A tryptophan on a β-strand is the largest side chain at this site on CyaY, an iron donor protein from Candidatus Megaera. The binder is a nanobody. Every structure here is modelled, and every verdict on binding is a prediction from those models, not a measurement.

The target sequence: MINDKDFAKEVTRIINLIAKTIEDNDITGNIDVDVNGDILNITTQSGIFVLNKQASVKEIWLSSPVSGPYHFLHDGKSWKSKSGKELFSVLSKDLDIQIKDLL

The starting nanobody: QVQLVESGGGLVQAGGSLRLSCAASGFTISNSNMHWYRQAPGKEREWVAAISPGGDIGHYADSVKGRFTISRDNAKNTVYLQMNSLKPEDTAVYYCNVFLLVRGRYMEEYWGQGTQVTVSS

Co-folded model of the target and the binder:
């Protein structure tokens, strides 16, 4: 299990990675990314994605206007929802941008 | 305090229509993604539809696409789910859901109590 210190560091890393990847690959310039602490807002023509950590349960929560909300839990390898969806795969599909963990 | 209250459920014949309402209080829906879920007896709760801030952009699960329409009325602080061409497999308790930022730091998830929809053949 990921501990509290490692969870906080990992979420910060993931948020910054996602924000950077979107900014670098937003060819049309139609996506606005805002990082405020542990909150990532992604404003698109399809709506607003909100991603944030949930420290009490050590999850990453995503509100996707395209595919719905997710609670992602780290299974030792990746961030998975209860239905088995993987965080970066969901974002990549919903944003139509390749977003990979560079780990 | 945040509250979501669903209404409009009932018994309807297959092929019929219902319109569900989700009245929100304690926050303004115009700035939030709003979601509909449903849970059939003995099944996991499943996502049905979402609507983004700023109006009429709806997204739908494949099982309801083309039959259901999500909308909102910001003046009434209410989200709607128009359900057409209903099938017996649409029978479920329907829930409204929102994620809100609390104290600008983390999301809280809020659910309504649900409204029963029963589609008879």
């Amino acid at each position: 299990m990921i501990n509290d210190k490692d969870f906080a560091k990992e979420v910060t890393r993931i948020i910054n990675l996602i924000a950077k990847t979107i900014e670098d690959n937003d060819i049309t310039g139609n996506i606005d990314v805002d990082v405020n602490g542990d909150i990532l807002n992604i404003t698109t023509q399809s709506g607003i994605f909100v991603l944030n950590k949930q420290a009490s349960v050590k999850e990453i929560w995503l509100s996707s206007p395209v595919s719905g909300p997710y609670h992602f839990l780290h299974d030792g390898k990746s961030w998975k929802s209860k239905s088995g969806k993987e965080l970066f795969s969901v974002l990549s599909k919903d944003l139509d941008i390749q977003i990979k963990d560079l780990l | 305090q945040v509250q979501l209250v669903e209404s409009g459920g009932g018994l309807v014949q297959a092929g019929g229509s219902l319109r569900l309402s989700c009245a929100a209080s304690g926050f303004t829906i115009s700035n939030s993604n709003m979601h509909w879920y449903r849970q059939a007896p003995g099944k996991e709760r499943e996502w049905v539809a979402a609507i983004s801030p700023g109006g009429d952009i709806g997204h739908y699960a494949d099982s309801v696409k083309g039959r259901f329409t999500i909308s909102r009325d910001n003046a009434k602080n209410t989200v709607y789910l128009q359900m057409n061409s209903l099938k017996p497999e649409d029978t479920a308790v329907y829930y409204c859901n929102v994620f809100l930022l609390v104290r600008g730091r983390y999301m809280e998830e809020y659910w309504g109590q649900g409204t029963q929809v029963t589609v008879s053949s």

Numbering runs sequentially along each chain, with no antibody scheme. All changes are in the binder, and each step is compared with the parent sequence, the best design up to that point.

## Step 1: Position 33

Does changing asparagine 33 to valine compromise recognition of the target? Yes, predicted recognition suffers, and the parent stays. In CDR1, Asn33 hydrogen-bonds to the target's Ser63 and Ile48 backbone and rests against Pro65. Valine's side chain cannot make such bonds, which probably explains why the variant finds no reliable pose.

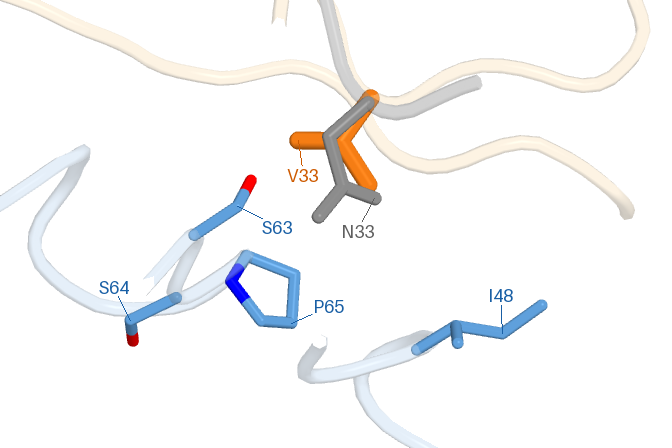
Asparagine 33 (gray) to valine (orange), with target Ile48, Ser63, Ser64 and Pro65 in blue. Throughout, dashed lines are the polar contacts of just the one model drawn; the text goes by what most predictions agree on, which may be fewer bonds.

## Step 2: Positions 99 and 104

Weaker or stronger: the binder with phenylalanine 99 to arginine and glycine 104 to valine, both in CDR3? Weaker, by prediction, so neither is kept. Phe99 lies against target Trp61, Leu62, Ser63, Pro69 and His71, while Gly104 grazes Ile39. The variant's placement is uncertain. A charge on that largely nonpolar patch may be costly, though the valine could contribute.

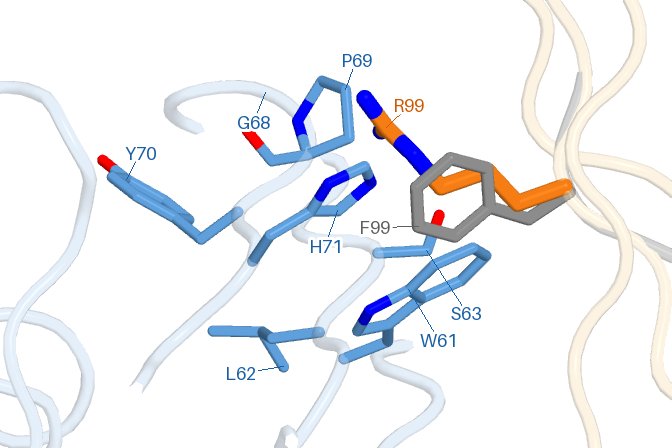
Phenylalanine 99 to arginine, overlaid on the parent's pose near target Trp61, Ser63, Pro69 and His71.

## Step 3: Positions 53 and 104

Plainly put, do proline 53 to serine and glycine 104 to arginine help or harm binding? They are predicted to help, and both enter the parent sequence. In CDR2, Pro53 packs against target Ile48, which serine only brushes. Arg104, like the glycine, hardly reaches Ile39. These contacts do not explain the gain.

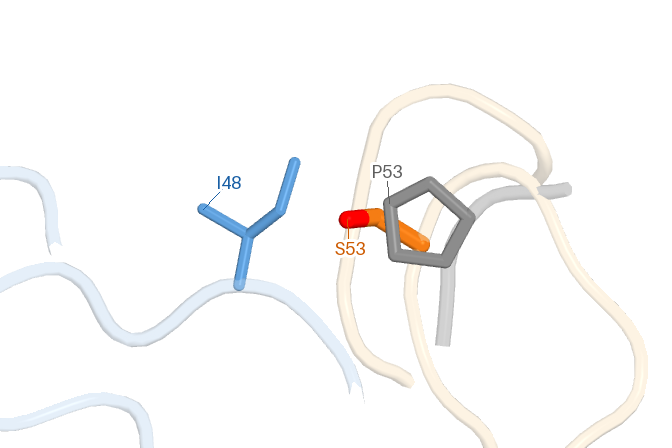
Proline 53 to serine, beside target Ile48.

## Step 4: Position 97

Suppose asparagine 97 becomes tyrosine: what happens to binding? It likely weakens a great deal, so asparagine stays. At the base of CDR3, Asn97 just reaches target Pro69. With tyrosine, no convincing complex forms, perhaps because the large ring and its hydroxyl lack room.

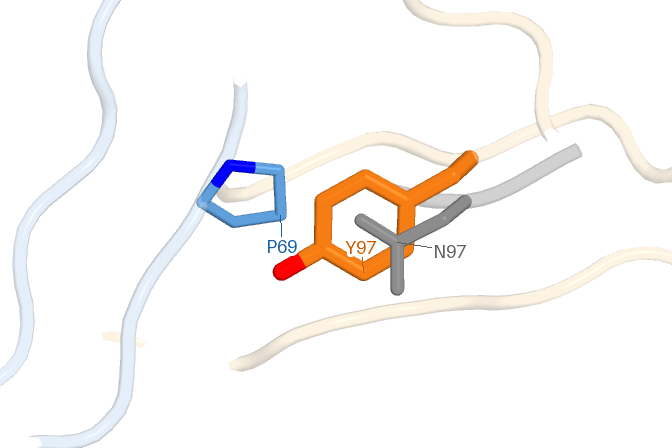
Asparagine 97 to tyrosine, near target Pro69.

## Step 5: Positions 29 and 99

Do isoleucine 29 to valine and phenylalanine 99 to methionine damage binding? They don't; predicted binding improves, and both carry forward. Position 29, in CDR1, has no stable target contact either way. Met99 keeps the ring's contacts with target Trp61, Ser63 and Pro69 but gives up Leu62 and His71. The binder also loses Tyr37's hydrogen bond to the Pro69 backbone and Glu109's packing on Trp61. A flexible nonpolar chain may fit more comfortably, but the contacts alone do not account for the improvement.

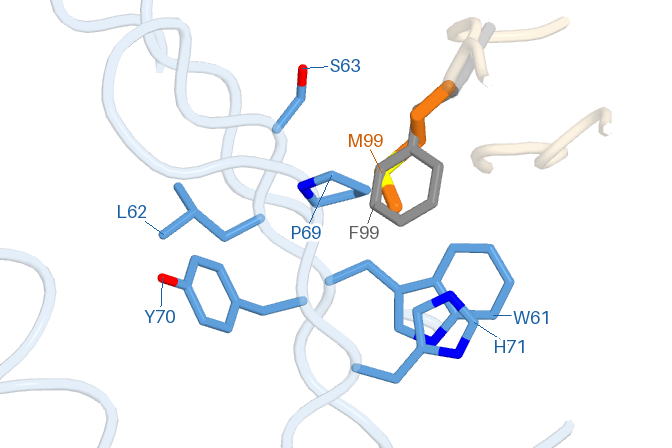
Phenylalanine 99 to methionine, among target Trp61, Leu62, Ser63, Pro69 and His71.

## Step 6: Positions 33 and 106

Do asparagine 33 to serine and tyrosine 106 to lysine compromise recognition? Yes, severely in the prediction, and both are dropped. The variant has no dependable pose. Serine is polar but may be too short to bridge target Ile48 and Ser63 as Asn33 does. Tyr106, in CDR3, only skims target Asn52 and Gln54, yet its replacement may also matter.

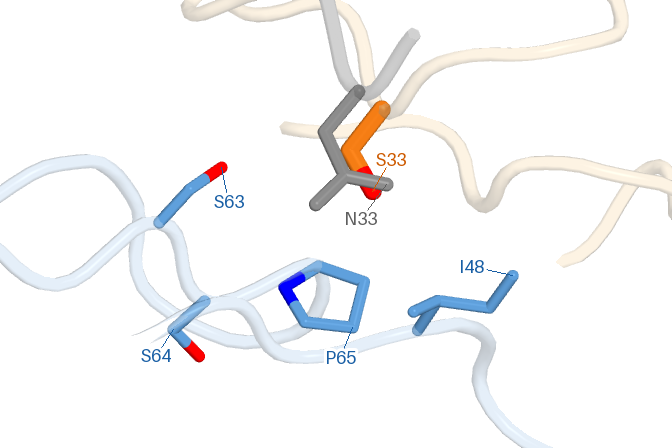
Asparagine 33 to serine, with target Ile48, Ser63, Ser64 and Pro65.

## Step 7: Positions 101 and 109

Is the binder weaker or stronger with leucine 101 to tyrosine and glutamate 109 to arginine? Much weaker, as modelled; the parent stands. In CDR3, Leu101 packs against target Ile39 and Glu109 hydrogen-bonds to His71. The variant cannot be placed with confidence. Swapping an acceptor for a positively charged donor plausibly spoils the histidine pairing, although the tyrosine's part is unknown.

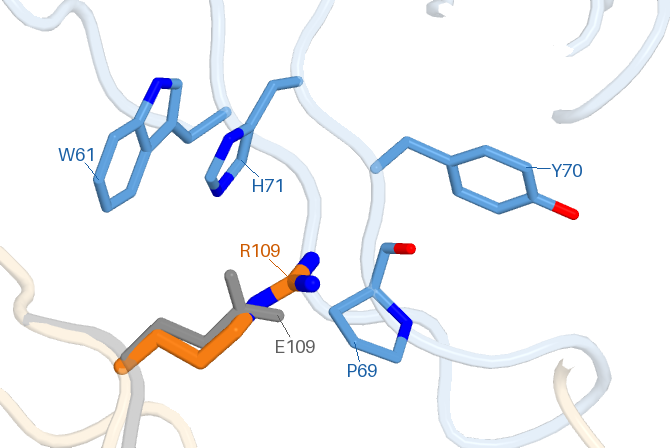
Glutamate 109 to arginine, near target Trp61, Pro69, Tyr70 and His71.

## Step 8: Positions 33, 57 and 105

Do asparagine 33 to aspartate, isoleucine 57 to valine and arginine 105 to tyrosine help or harm? They harm predicted binding greatly, leave no trustworthy pose and are discarded. In the parent, Ile57 of CDR2 rests on target Ser46, and the backbone of Arg105 in CDR3 bonds to Asn52. Aspartate matches Asn33 in shape but lacks its donor group, which the Ile48 backbone may need. Any of the three could be responsible.

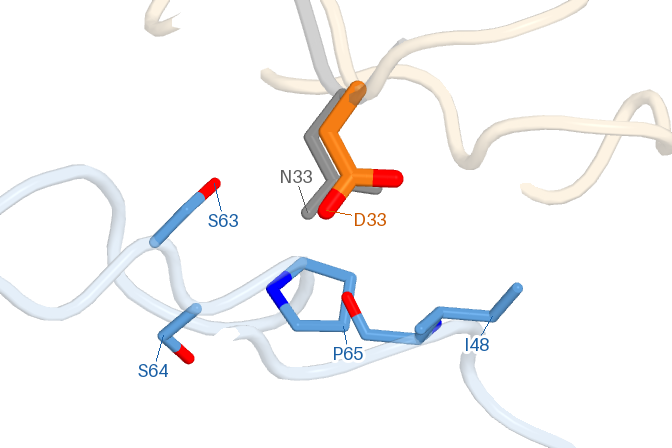
Asparagine 33 to aspartate, facing target Ile48, Ser63, Ser64 and Pro65.

## Step 9: Positions 59 and 109

If histidine 59 becomes threonine and glutamate 109 becomes aspartate, how does binding respond? It probably weakens sharply, so the parent is retained. His59, in CDR2, packs against target Ser46 and Val66. Threonine keeps Val66 and bonds to its backbone but loses Ser46, and the binder's framework Trp47 also loses Val66. Asp109 still bonds to His71 and adds packing on Trp61. The thinner contact around position 59 is thus the likelier cause, though it is not tested alone.

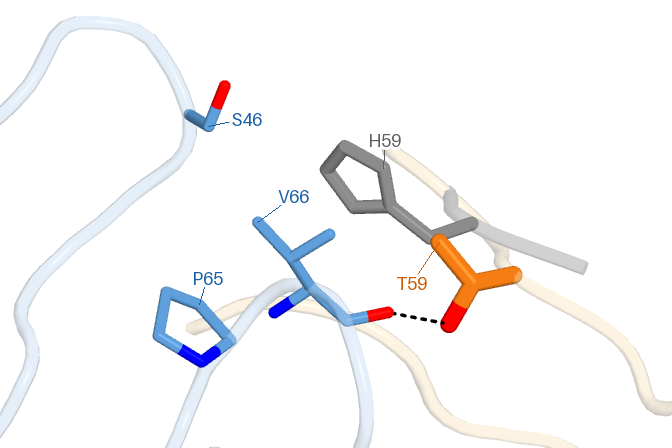
Histidine 59 to threonine, beside target Ser46, Pro65 and Val66.

## Step 10: Position 101

Does leucine 101 to phenylalanine damage binding? It doesn't; predicted binding is about the same, and leucine remains. The ring extends the contact from target Ile39 to Val50 and Asn52. The binder's Arg105 gains a bond to the Asn36 backbone and Glu109 meets Pro69, but Met107 loses Val50. The ring seems partly to take over a neighbor's contact, which may offset its gains.

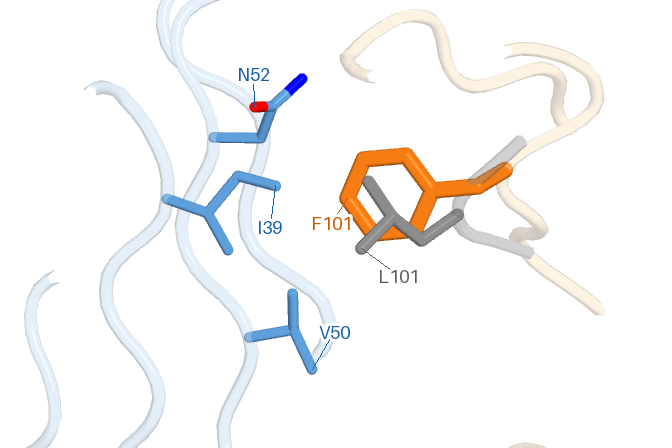
Leucine 101 to phenylalanine, against target Ile39, Val50 and Asn52.

## Step 11: Positions 53, 101 and 109

Is recognition compromised by serine 53 to threonine, leucine 101 to lysine and glutamate 109 to arginine? Yes, the predicted loss is large, and none is kept. No credible pose emerges. Ser53 has only slight contact with target Ile48, so suspicion falls more on the charges: lysine replaces a nonpolar partner for Ile39, and arginine again displaces the partner of His71.

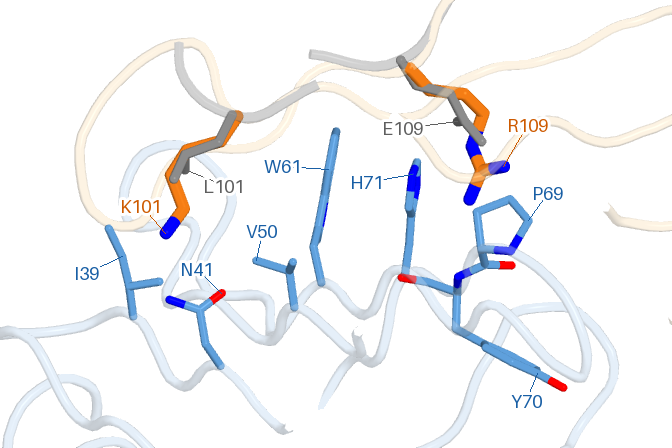
Glutamate 109 to arginine and leucine 101 to lysine, overlaid on the parent's pose near target Ile39, Val50, Trp61 and His71.

## Step 12: Position 52

Weaker or stronger: the binder with serine 52 to glycine? Much stronger, the model predicts, and glycine joins the parent sequence. Either residue at this CDR2 position only grazes target Ser46, Gly47 and Pro65. The difference lies in other binder residues: Ser53 now hydrogen-bonds to the Ile48 backbone, His59 bonds to Ser46 and Glu109 packs on Pro69, while Ile57 eases off Ser46. Removing the side chain probably lets CDR2 settle more favorably against the target.

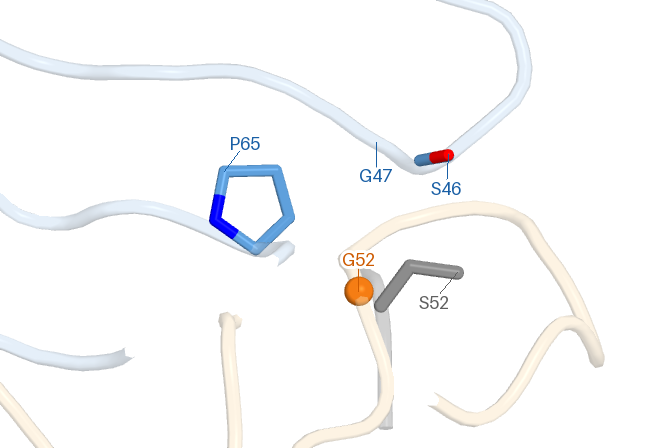
Serine 52 to glycine, opposite target Ser46, Gly47 and Pro65.

## Step 13: Positions 52, 53 and 57

Do glycine 52 to alanine, serine 53 to alanine and isoleucine 57 to valine help or harm? They do great harm to predicted binding, and the parent holds. The light contacts at 52 and 57 persist, but Ala53 has no hydroxyl and loses the bond to target Ile48. The binder's Asn33 loses its bond to the Ser63 backbone, His59 its bond to Ser46, and Glu109 its packing on Pro69, although Trp47 gains Gly68. Together, the changes appear to undo the fit that glycine allows.

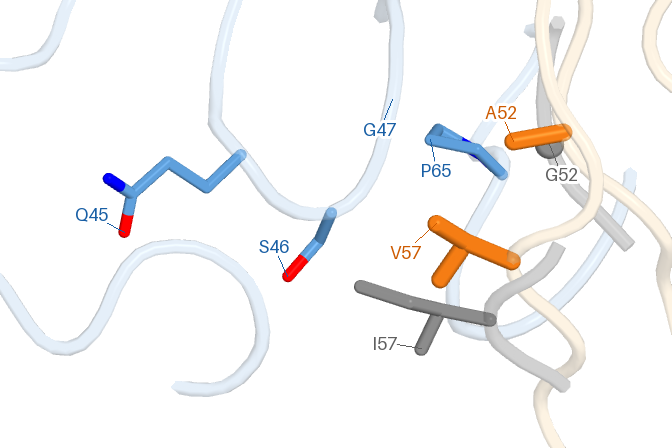
Glycine 52 to alanine and isoleucine 57 to valine, near target Gln45, Ser46, Gly47 and Pro65.

## Step 14: Position 104

Suppose arginine 104 becomes aspartate: what happens to binding? Probably very little, and arginine stays. Arg104 skims target Asn36 and Ile39, and aspartate skims only Ile39. Tolerance of a charge reversal suggests that this side chain mostly faces solvent.

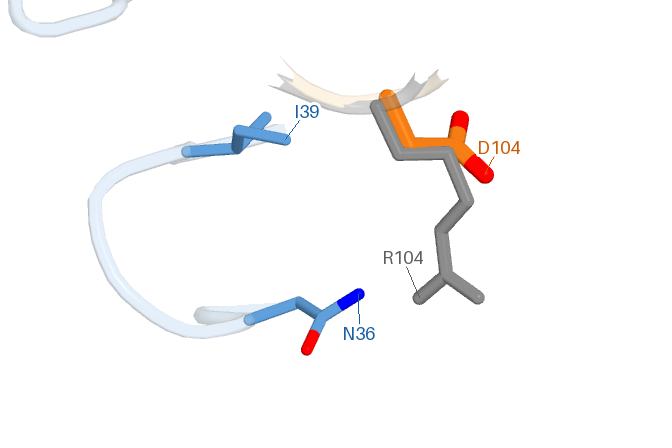
Arginine 104 to aspartate, near target Asn36 and Ile39.

## Step 15: Positions 30, 32 and 55

Is binding damaged by serine 30 to tyrosine, serine 32 to alanine and glycine 55 to serine? It isn't; predicted binding improves, and all three are adopted. The two CDR1 positions make no lasting target contact before or after. In CDR2, Gly55 makes none either, but serine hydrogen-bonds to the target's Gln45 backbone and packs against Ser46. That is the most visible explanation, though indirect help from CDR1 remains possible.

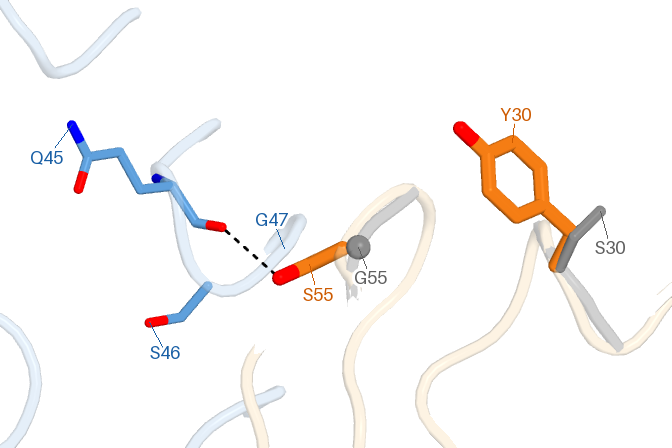
Glycine 55 to serine and serine 30 to tyrosine, with target Gln45, Ser46 and Gly47.

## Step 16: Positions 57 and 97

Do isoleucine 57 to valine and asparagine 97 to phenylalanine compromise recognition? Yes, predicted recognition declines, and neither is kept. Ile57 packs against target Gln45, which the shorter valine scarcely reaches. Phe97 packs on Pro69 as Asn97 does, but the binder's His35 loses its bond to the Ser64 backbone, and Glu109 shifts from Pro69 to Trp61. The ring may crowd its neighbors, or the shortened residue 57 may be the cause.

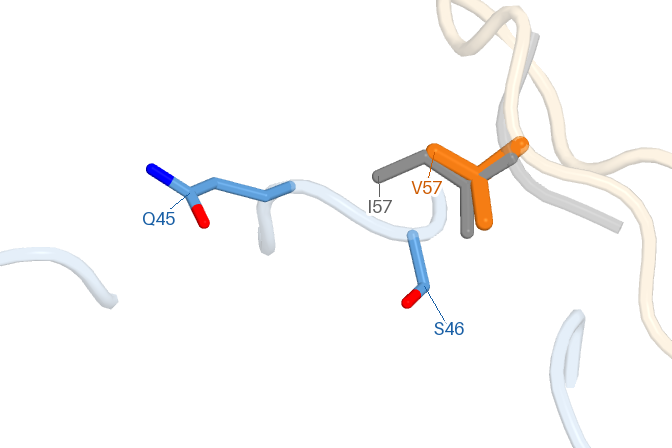
Isoleucine 57 to valine, beside target Gln45 and Ser46.

## What this target wants

The best design comes from step 15 and combines the changes of steps 3, 5, 12 and 15. It has a confidently modelled interface and is predicted to bind far better than the starting nanobody.

Its sequence: QVQLVESGGGLVQAGGSLRLSCAASGFTVYNANMHWYRQAPGKEREWVAAIGSGSDIGHYADSVKGRFTISRDNAKNTVYLQMNSLKPEDTAVYYCNVMLLVRRRYMEEYWGQGTQVTVSS

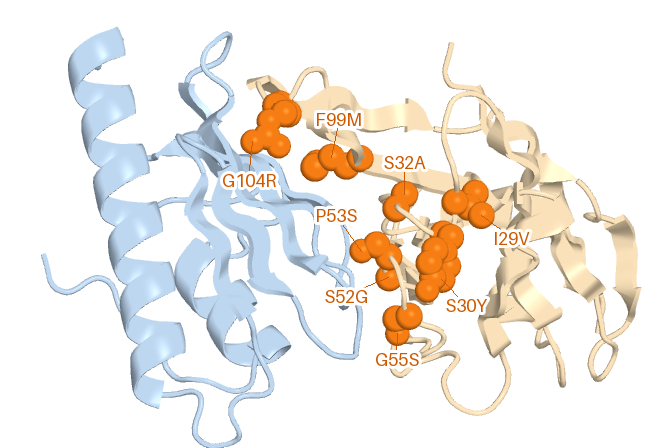
The final complex, with the target pale blue, the binder pale orange and side chains that differ from the start as orange spheres.

Along the target's stretch from Gln45 to Ile48, the predictions favor a CDR2 with no side chain at 52, small hydrogen-bonding serines at 53 and 55, and Ile57 and His59 against Gln45 and Ser46. They favor asparagine at 33, bridging Ile48 and Ser63. The binder's His35, Tyr37 and Trp47, never varied, cover the target from Ser64 to Pro69.

Over the target's strands, the predictions favor nonpolar CDR3 side chains: methionine at 99 against Trp61 and Pro69, leucine or phenylalanine at 101 against Ile39, and the unvaried Met107 against Val50 and Trp61. Glu109 supplies an acceptor for His71, while position 104 accepts either charge.

The predictions disfavor replacing Asn33, placing an aromatic ring at 97, shortening Ile57 or His59, and putting positive charge at 99, 101 or 109. Of these, only valine at 33 and tyrosine at 97 are tested alone, so the rest are more tentative.